Designing a nanobody against Immunity protein 50

The target is Immunity protein 50 from Bacillaceae, possibly a single domain of it.

Target sequence: MINNIDLITAKTGRFSLGDFKYIVGFFLSFQIELSEKTSLLDIDYIYEVDNNQYIIRLRFYHPEDINFESGGPYHQINFTIDDIRDCGWEDKNYKVFDYEDETLRFYCTQIEVISVKETVYII

Starting nanobody: QVQLQESGGGLVQPGGSLRLSCAASGSVSNIYSMGWYRQTPGNQRELVATITSNGKINYADSLKGRFTISRENAENTVYLQMNSLKPEDTAIYYCKYLLLLGEFEARNYWGQGTQVTVSS

The two are predicted to dock like this:
Amino acid sequence: MINNIDLITAKTGRFSLGDFKYIVGFFLSFQIELSEKTSLLDIDYIYEVDNNQYIIRLRFYHPEDINFESGGPYHQINFTIDDIRDCGWEDKNYKVFDYEDETLRFYCTQIEVISVKETVYII
Amino acid sequence: QVQLQESGGGLVQPGGSLRLSCAASGSVSNIYSMGWYRQTPGNQRELVATITSNGKINYADSLKGRFTISRENAENTVYLQMNSLKPEDTAIYYCKYLLLLGEFEARNYWGQGTQVTVSS
Repeated sequence: MINNIDLITAKTGRFSLGDFKYIVGFFLSFQIELSEKTSLLDIDYIYEVDNNQYIIRLRFYHPEDINFESGGPYHQINFTIDDIRDCGWEDKNYKVFDYEDETLRFYCTQIEVISVKETVYII
Repeated sequence: QVQLQESGGGLVQPGGSLRLSCAASGSVSNIYSMGWYRQTPGNQRELVATITSNGKINYADSLKGRFTISRENAENTVYLQMNSLKPEDTAIYYCKYLLLLGEFEARNYWGQGTQVTVSS
């Protein structure tokens, strides 16, 4: 389950992974919070619904095995998430990947919506 | 198709209280969250409060302490208790359910709205 999806649907009326079209930002960070070490991957996506575009920042907690294959101006993503909590892998709850080409693939424990902003993005 | 109906609106004096309720018709399952929004003429709908299926509550910062969201055990009814009402609380109040259509698919459903008027 993705936390805070109300932030998206408050503006768009719906939430669907299929509405995520492009990556426009990719931010890996390592933090210490209350003596706990945390890694975060923040990805900025272009999200399209009914001819409107939004920049949505998703935060992925404790990303592992990050593979991102860039070959020039690669912006398009066929974004999907598999729930793998029942696969017996410790500390891996979700697999996040490009369904068509696997140009992006990583695992994480938790997914959260951080921000939603209206935009115009022309490819 | 899910339809939502608000009730409990009306005219009240400043300092008064109202309790709004919202009931769903039809089959309702897989609720992600329920909430209340309000709208004045010429403005966008603004958040009042939300409650998730696991009990997490969020309020608009300006309304904390005066308004309380709650839900019934059956999960088909959400309430908004509004206390210490002010003229600026005058608006149409809408309930909203966010339903999961799949693990990563969700859609809003809105009620028809109920008028709340606070005037002396």

The site spans the target's N-terminal loops and helices, from M1 to L17, plus strand residues I81, D83 and Y94. All structures and changes in binding here come from computation, not experiment. Each trial alters the working design, the best nanobody so far, so every substitution refers to a binder position.

Trial 1. In CDR3, K96 forms a salt bridge with target D6, L98 touches target I5, D6 and T9, and A106 pairs backbones with target F15. With K96Y, L98V and A106F, would you expect a stronger or weaker binder?

Prediction: Stronger, and all three are kept. Y96 touches target D6 and A10 and hydrogen-bonds to T9 and the A10 backbone. V98 touches only target T9, while F106 keeps the backbone bond and lies against target I5 and F15. Added aromatic packing may outweigh the lost salt bridge, though no single substitution can be credited.

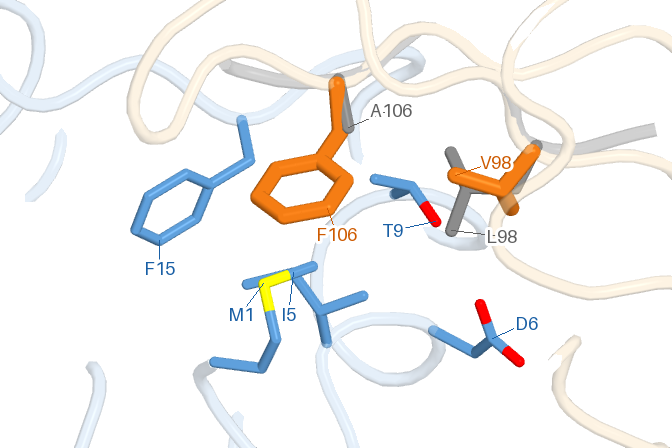
A106F and L98V near target I5, D6, T9 and F15, with old side chains gray, new ones orange and target residues blue. Here and below, any dashes link polar atoms that lie close in one sampled model; the text follows the consensus of the predictions, so the two can differ.

Trial 2. V98 touches target T9, and F106 meets target I5 and F15. True or false: reverting both, with V98L and F106A, would favor binding.

Prediction: False; it would disfavor binding. L98 regains target I5 and D6, but A106 offers only its backbone bond, and binder Y96 and E105 each lose a hydrogen bond. Leucine apparently cannot make up for the missing ring.

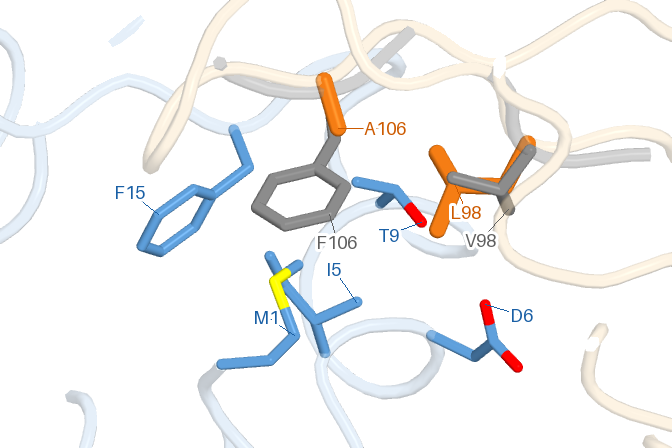
F106A and V98L near target I5, D6, T9 and F15.

Trial 3. K56 in CDR2 grazes target N3 and N4. How does K56S change binding?

Prediction: It leaves binding about as is, and K56 stays. Serine makes no lasting contact, suggesting a peripheral position.

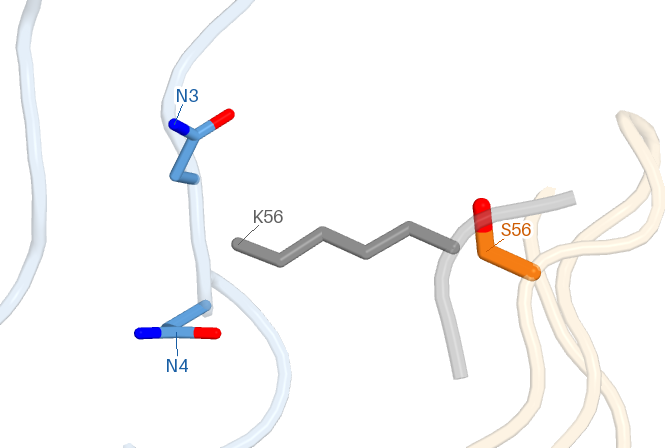
K56S near target N3 and N4.

Trial 4. N108 in CDR3 touches target T9 and G13 and hydrogen-bonds to both backbones. Does the N108D variant bind more tightly?

Prediction: Yes, more tightly, and D108 is kept. It retains the packing and the bond to target G13, although the bond to T9 goes, as does binder V98's contact there. These contacts do not explain the gain; negative charge may suit the neighborhood of target R14.

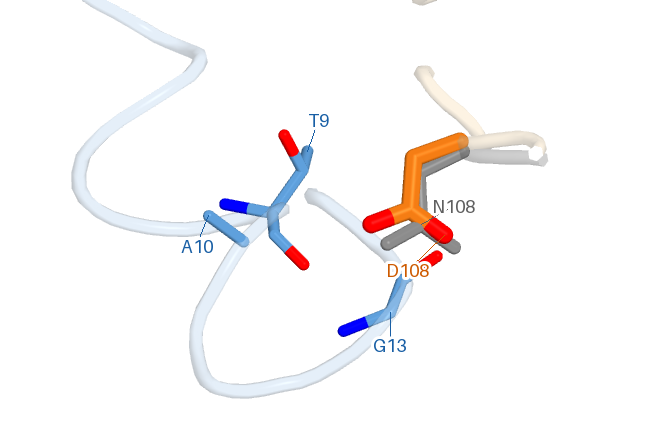
N108D near target T9, A10 and G13.

Trial 5. Y96 hydrogen-bonds to target T9 and A10, and F106 rests against target I5 and F15. Can Y96K with F106A be regarded as beneficial?

Prediction: No, the pair is highly detrimental. K96 only skims target D6, T9 and A10, without restoring the salt bridge, and A106 keeps just its backbone bond. Losing both rings probably leaves this stretch poorly covered.

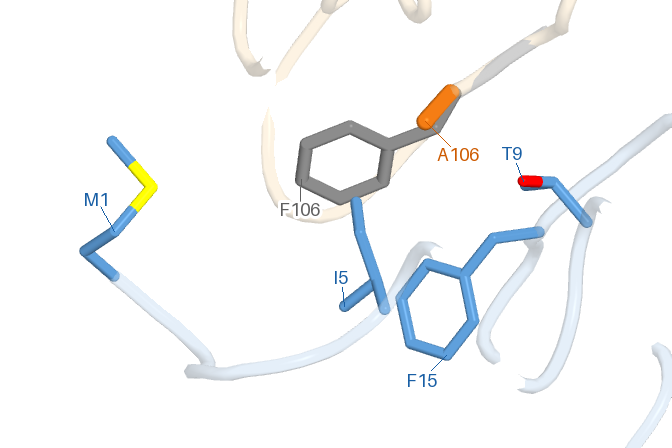
F106A near target I5, T9 and F15.

Trial 6. D108 touches target T9 and pairs backbones with target G13. Would D108E make a stronger or weaker binder?

Prediction: Far weaker. E108 touches both residues but loses the backbone bond. With charge unchanged, the extra methylene probably pushes the backbones out of alignment.

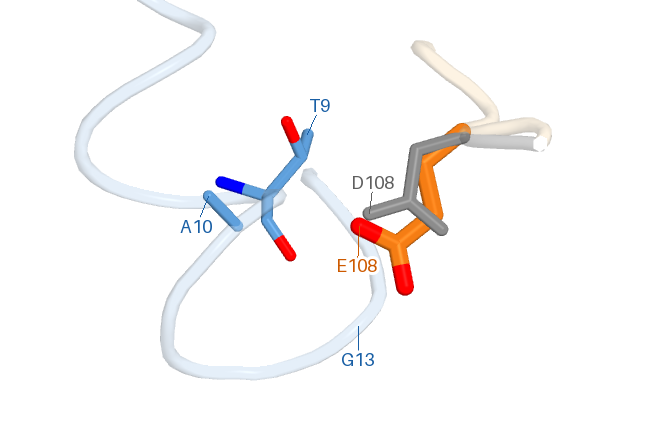
D108E near target T9, A10 and G13.

Trial 7. F104 in CDR3 sits among target I2, L17, I81 and Y94. True or false: F104Y would favor binding.

Prediction: False; it would disfavor binding. Y104 loses target Y94 while keeping the others. Its hydroxyl is probably costly to bury in this largely hydrophobic pocket.

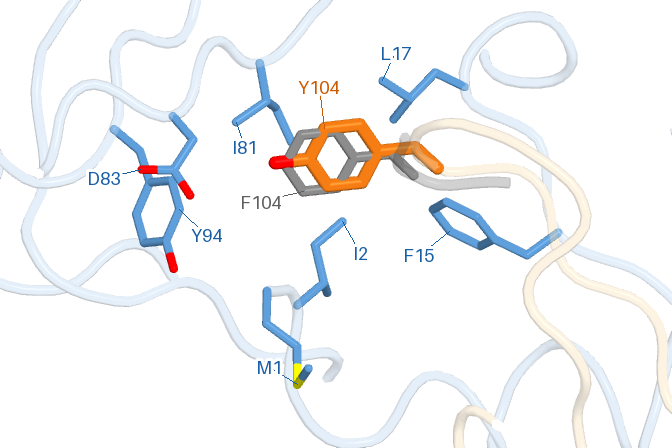
F104Y near target I2, L17, I81 and Y94.

Trial 8. Y32 in CDR1 lies against target M1 and I5 and hydrogen-bonds to the I2 backbone. Explain briefly how Y32W changes binding.

Prediction: It leaves binding much the same, and Y32 stays. W32 keeps the packing but loses the bond, while binder L100 and F104 gain contact with target M1, perhaps compensating.

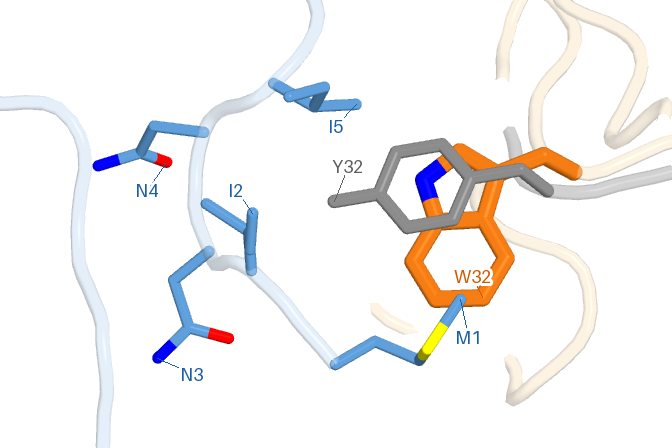
Y32W near target M1, I2, N4 and I5.

Trial 9. Y32 holds the target's N-terminus, F104 fills its hydrophobic pocket, and D108 meets its T9 and G13. Does combining Y32W, F104Y and D108E give tighter binding?

Prediction: No, much looser binding. The model cannot place the nanobody reliably, so its contacts are unknown. The separate penalties of F104Y and D108E probably persist in combination.

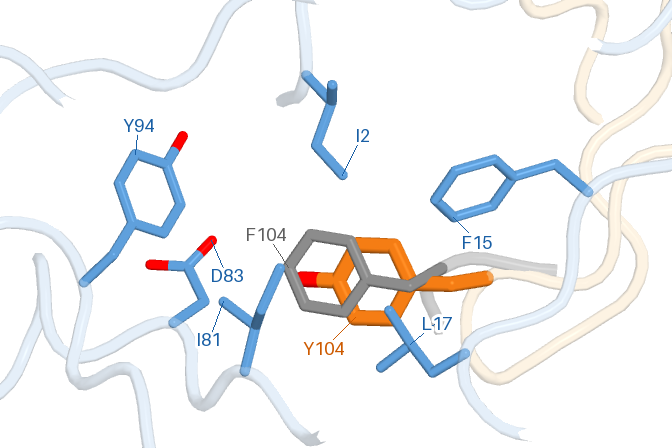
F104Y, overlaid on the earlier pose, near target I2, L17, I81 and Y94.

Trial 10. E105 in CDR3 touches and hydrogen-bonds to target S16. Can E105Y be regarded as beneficial?

Prediction: Yes, it is beneficial, and Y105 joins the working design. It lies against target S16 without the bond, and binder R107 now reaches target R14. A broad ring may serve this loop better than an exposed hydrogen bond does.

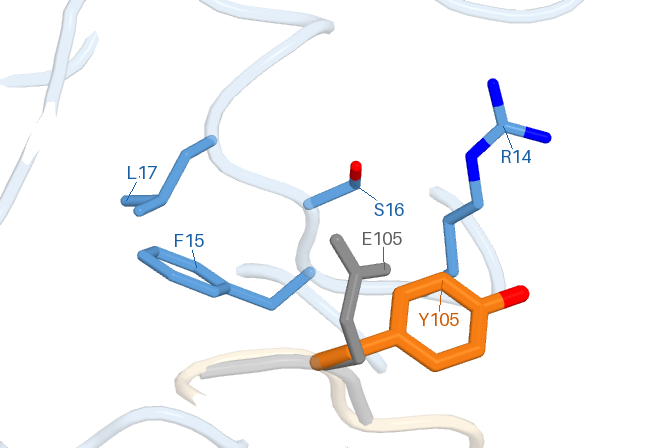
E105Y near target R14, F15, S16 and L17.

Trial 11. Y96 hydrogen-bonds to target T9 and the A10 backbone, and V98 touches target T9. Would Y96F with V98A give a stronger or weaker binder?

Prediction: Far weaker, with no dependable binding arrangement. Phenylalanine lacks the bonding hydroxyl and alanine offers less packing surface; either loss, or both, could be responsible.

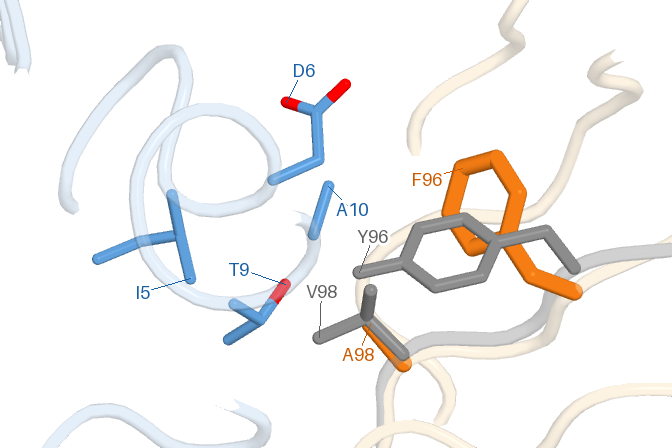
Y96F and V98A, overlaid on the earlier pose, near target I5, D6, T9 and A10.

Trial 12. Y32 touches target M1 and I5 and now hydrogen-bonds to the backbones of I2, N4 and I5. True or false: Y32F would favor binding.

Prediction: False; it would strongly disfavor binding. F32 keeps the packing but loses the bonds, and binder F104 gains target M1. Since tryptophan is tolerated without those bonds, the position may need either the hydroxyl or a larger ring to compensate.

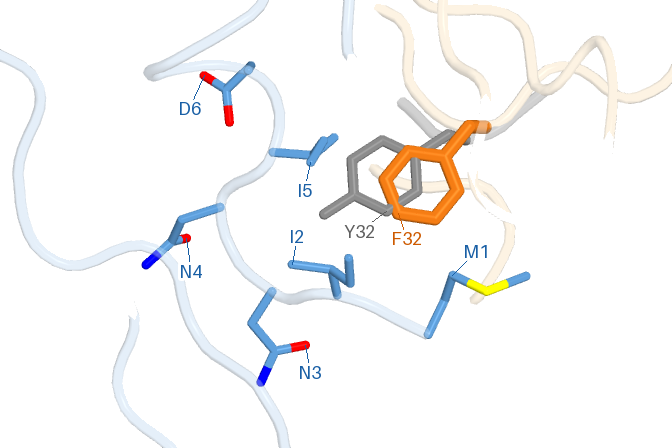
Y32F near target M1, I2, N4 and I5.

Trial 13. D108 sits against target T9 and G13, bonding to the latter's backbone. How does D108Y change binding?

Prediction: It erodes binding severely, leaving the nanobody's placement uncertain. Alongside the glutamate result, this suggests there is room only for a short side chain.

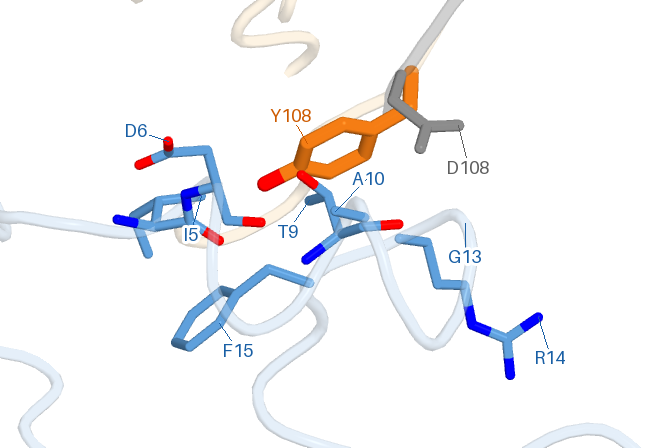
D108Y, overlaid on the earlier pose, near target T9, A10, G13 and R14.

Trial 14. Y105 covers target S16, and F106 covers target I5 and F15. Does the variant with Y105S and F106I bind more tightly?

Prediction: No, far less tightly, and no trustworthy complex emerges. Removing two adjacent rings probably sacrifices packing, though their shares cannot be separated.

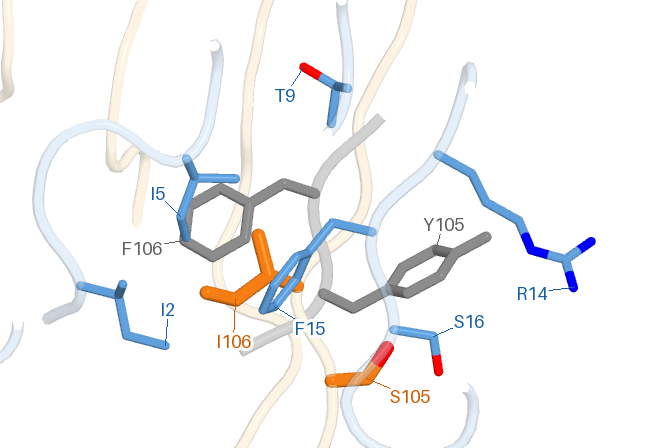
Y105S and F106I near target I5, R14, F15 and S16.

Trial 15. T50 in CDR2 only brushes target D6. Can T50H be regarded as beneficial?

Prediction: No, it is highly detrimental. H50 gains a hydrogen bond to target D6, so the contacts do not explain the loss. The larger ring may crowd its neighbors.

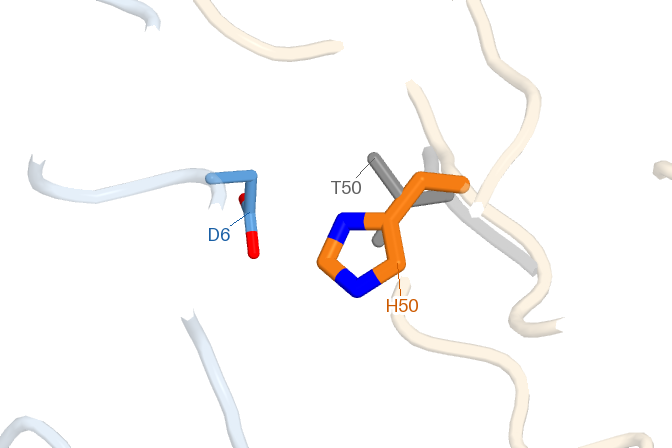
T50H near target D6.

Trial 16. M34 in CDR1 has no persistent target contact, while R107 in CDR3 leans on target R14. Would M34Q with R107E give a stronger or weaker binder?

Prediction: Stronger, and both are kept. Q34 likewise makes no lasting contact, and E107 only grazes target G13 and R14. Removing repulsion between the arginines is a plausible reason, but neither substitution is tested alone.

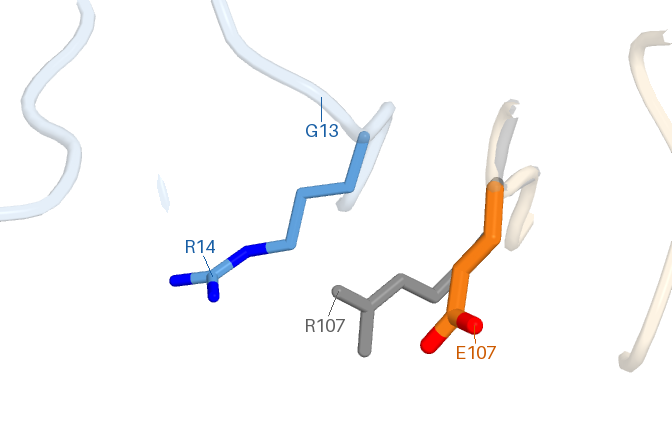
R107E near target G13 and R14.

The best design carries M34Q, K96Y, L98V, E105Y, A106F, R107E and N108D. It is predicted to bind far better than the starting nanobody, with a confidently modelled interface.

Final sequence: QVQLQESGGGLVQPGGSLRLSCAASGSVSNIYSQGWYRQTPGNQRELVATITSNGKINYADSLKGRFTISRENAENTVYLQMNSLKPEDTAIYYCYYVLLLGEFYFEDYWGQGTQVTVSS

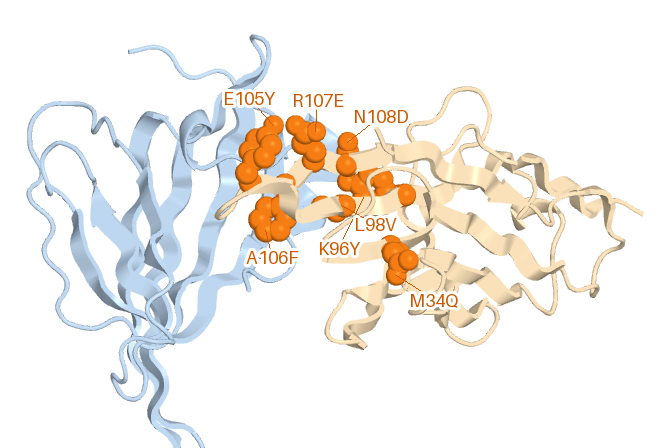
The final complex, with the target pale blue, the binder pale orange and substituted side chains as orange spheres.

The predictions favor an interface carried by an aromatic CDR3: F104 in the pocket of target I2, L17, I81 and Y94, Y105 over target R14 and S16, and F106 against target I5 and F15. They favor hydrogen-bonding tyrosines at binder position 32, for the target's N-terminal backbone, and at 96, for its T9 and A10, with binder V98 alongside. Binder position 108 does best with a short, acidic aspartate that preserves backbone pairing with target G13. Binder Q34 and E107 are supported only as a pair.

In the binder, the predictions argue against longer side chains at 108, a hydroxyl at 104, phenylalanine at 32 and histidine at 50. They also disfavor the combinations that remove the hydroxyl at 96 or the rings at 96, 105 and 106.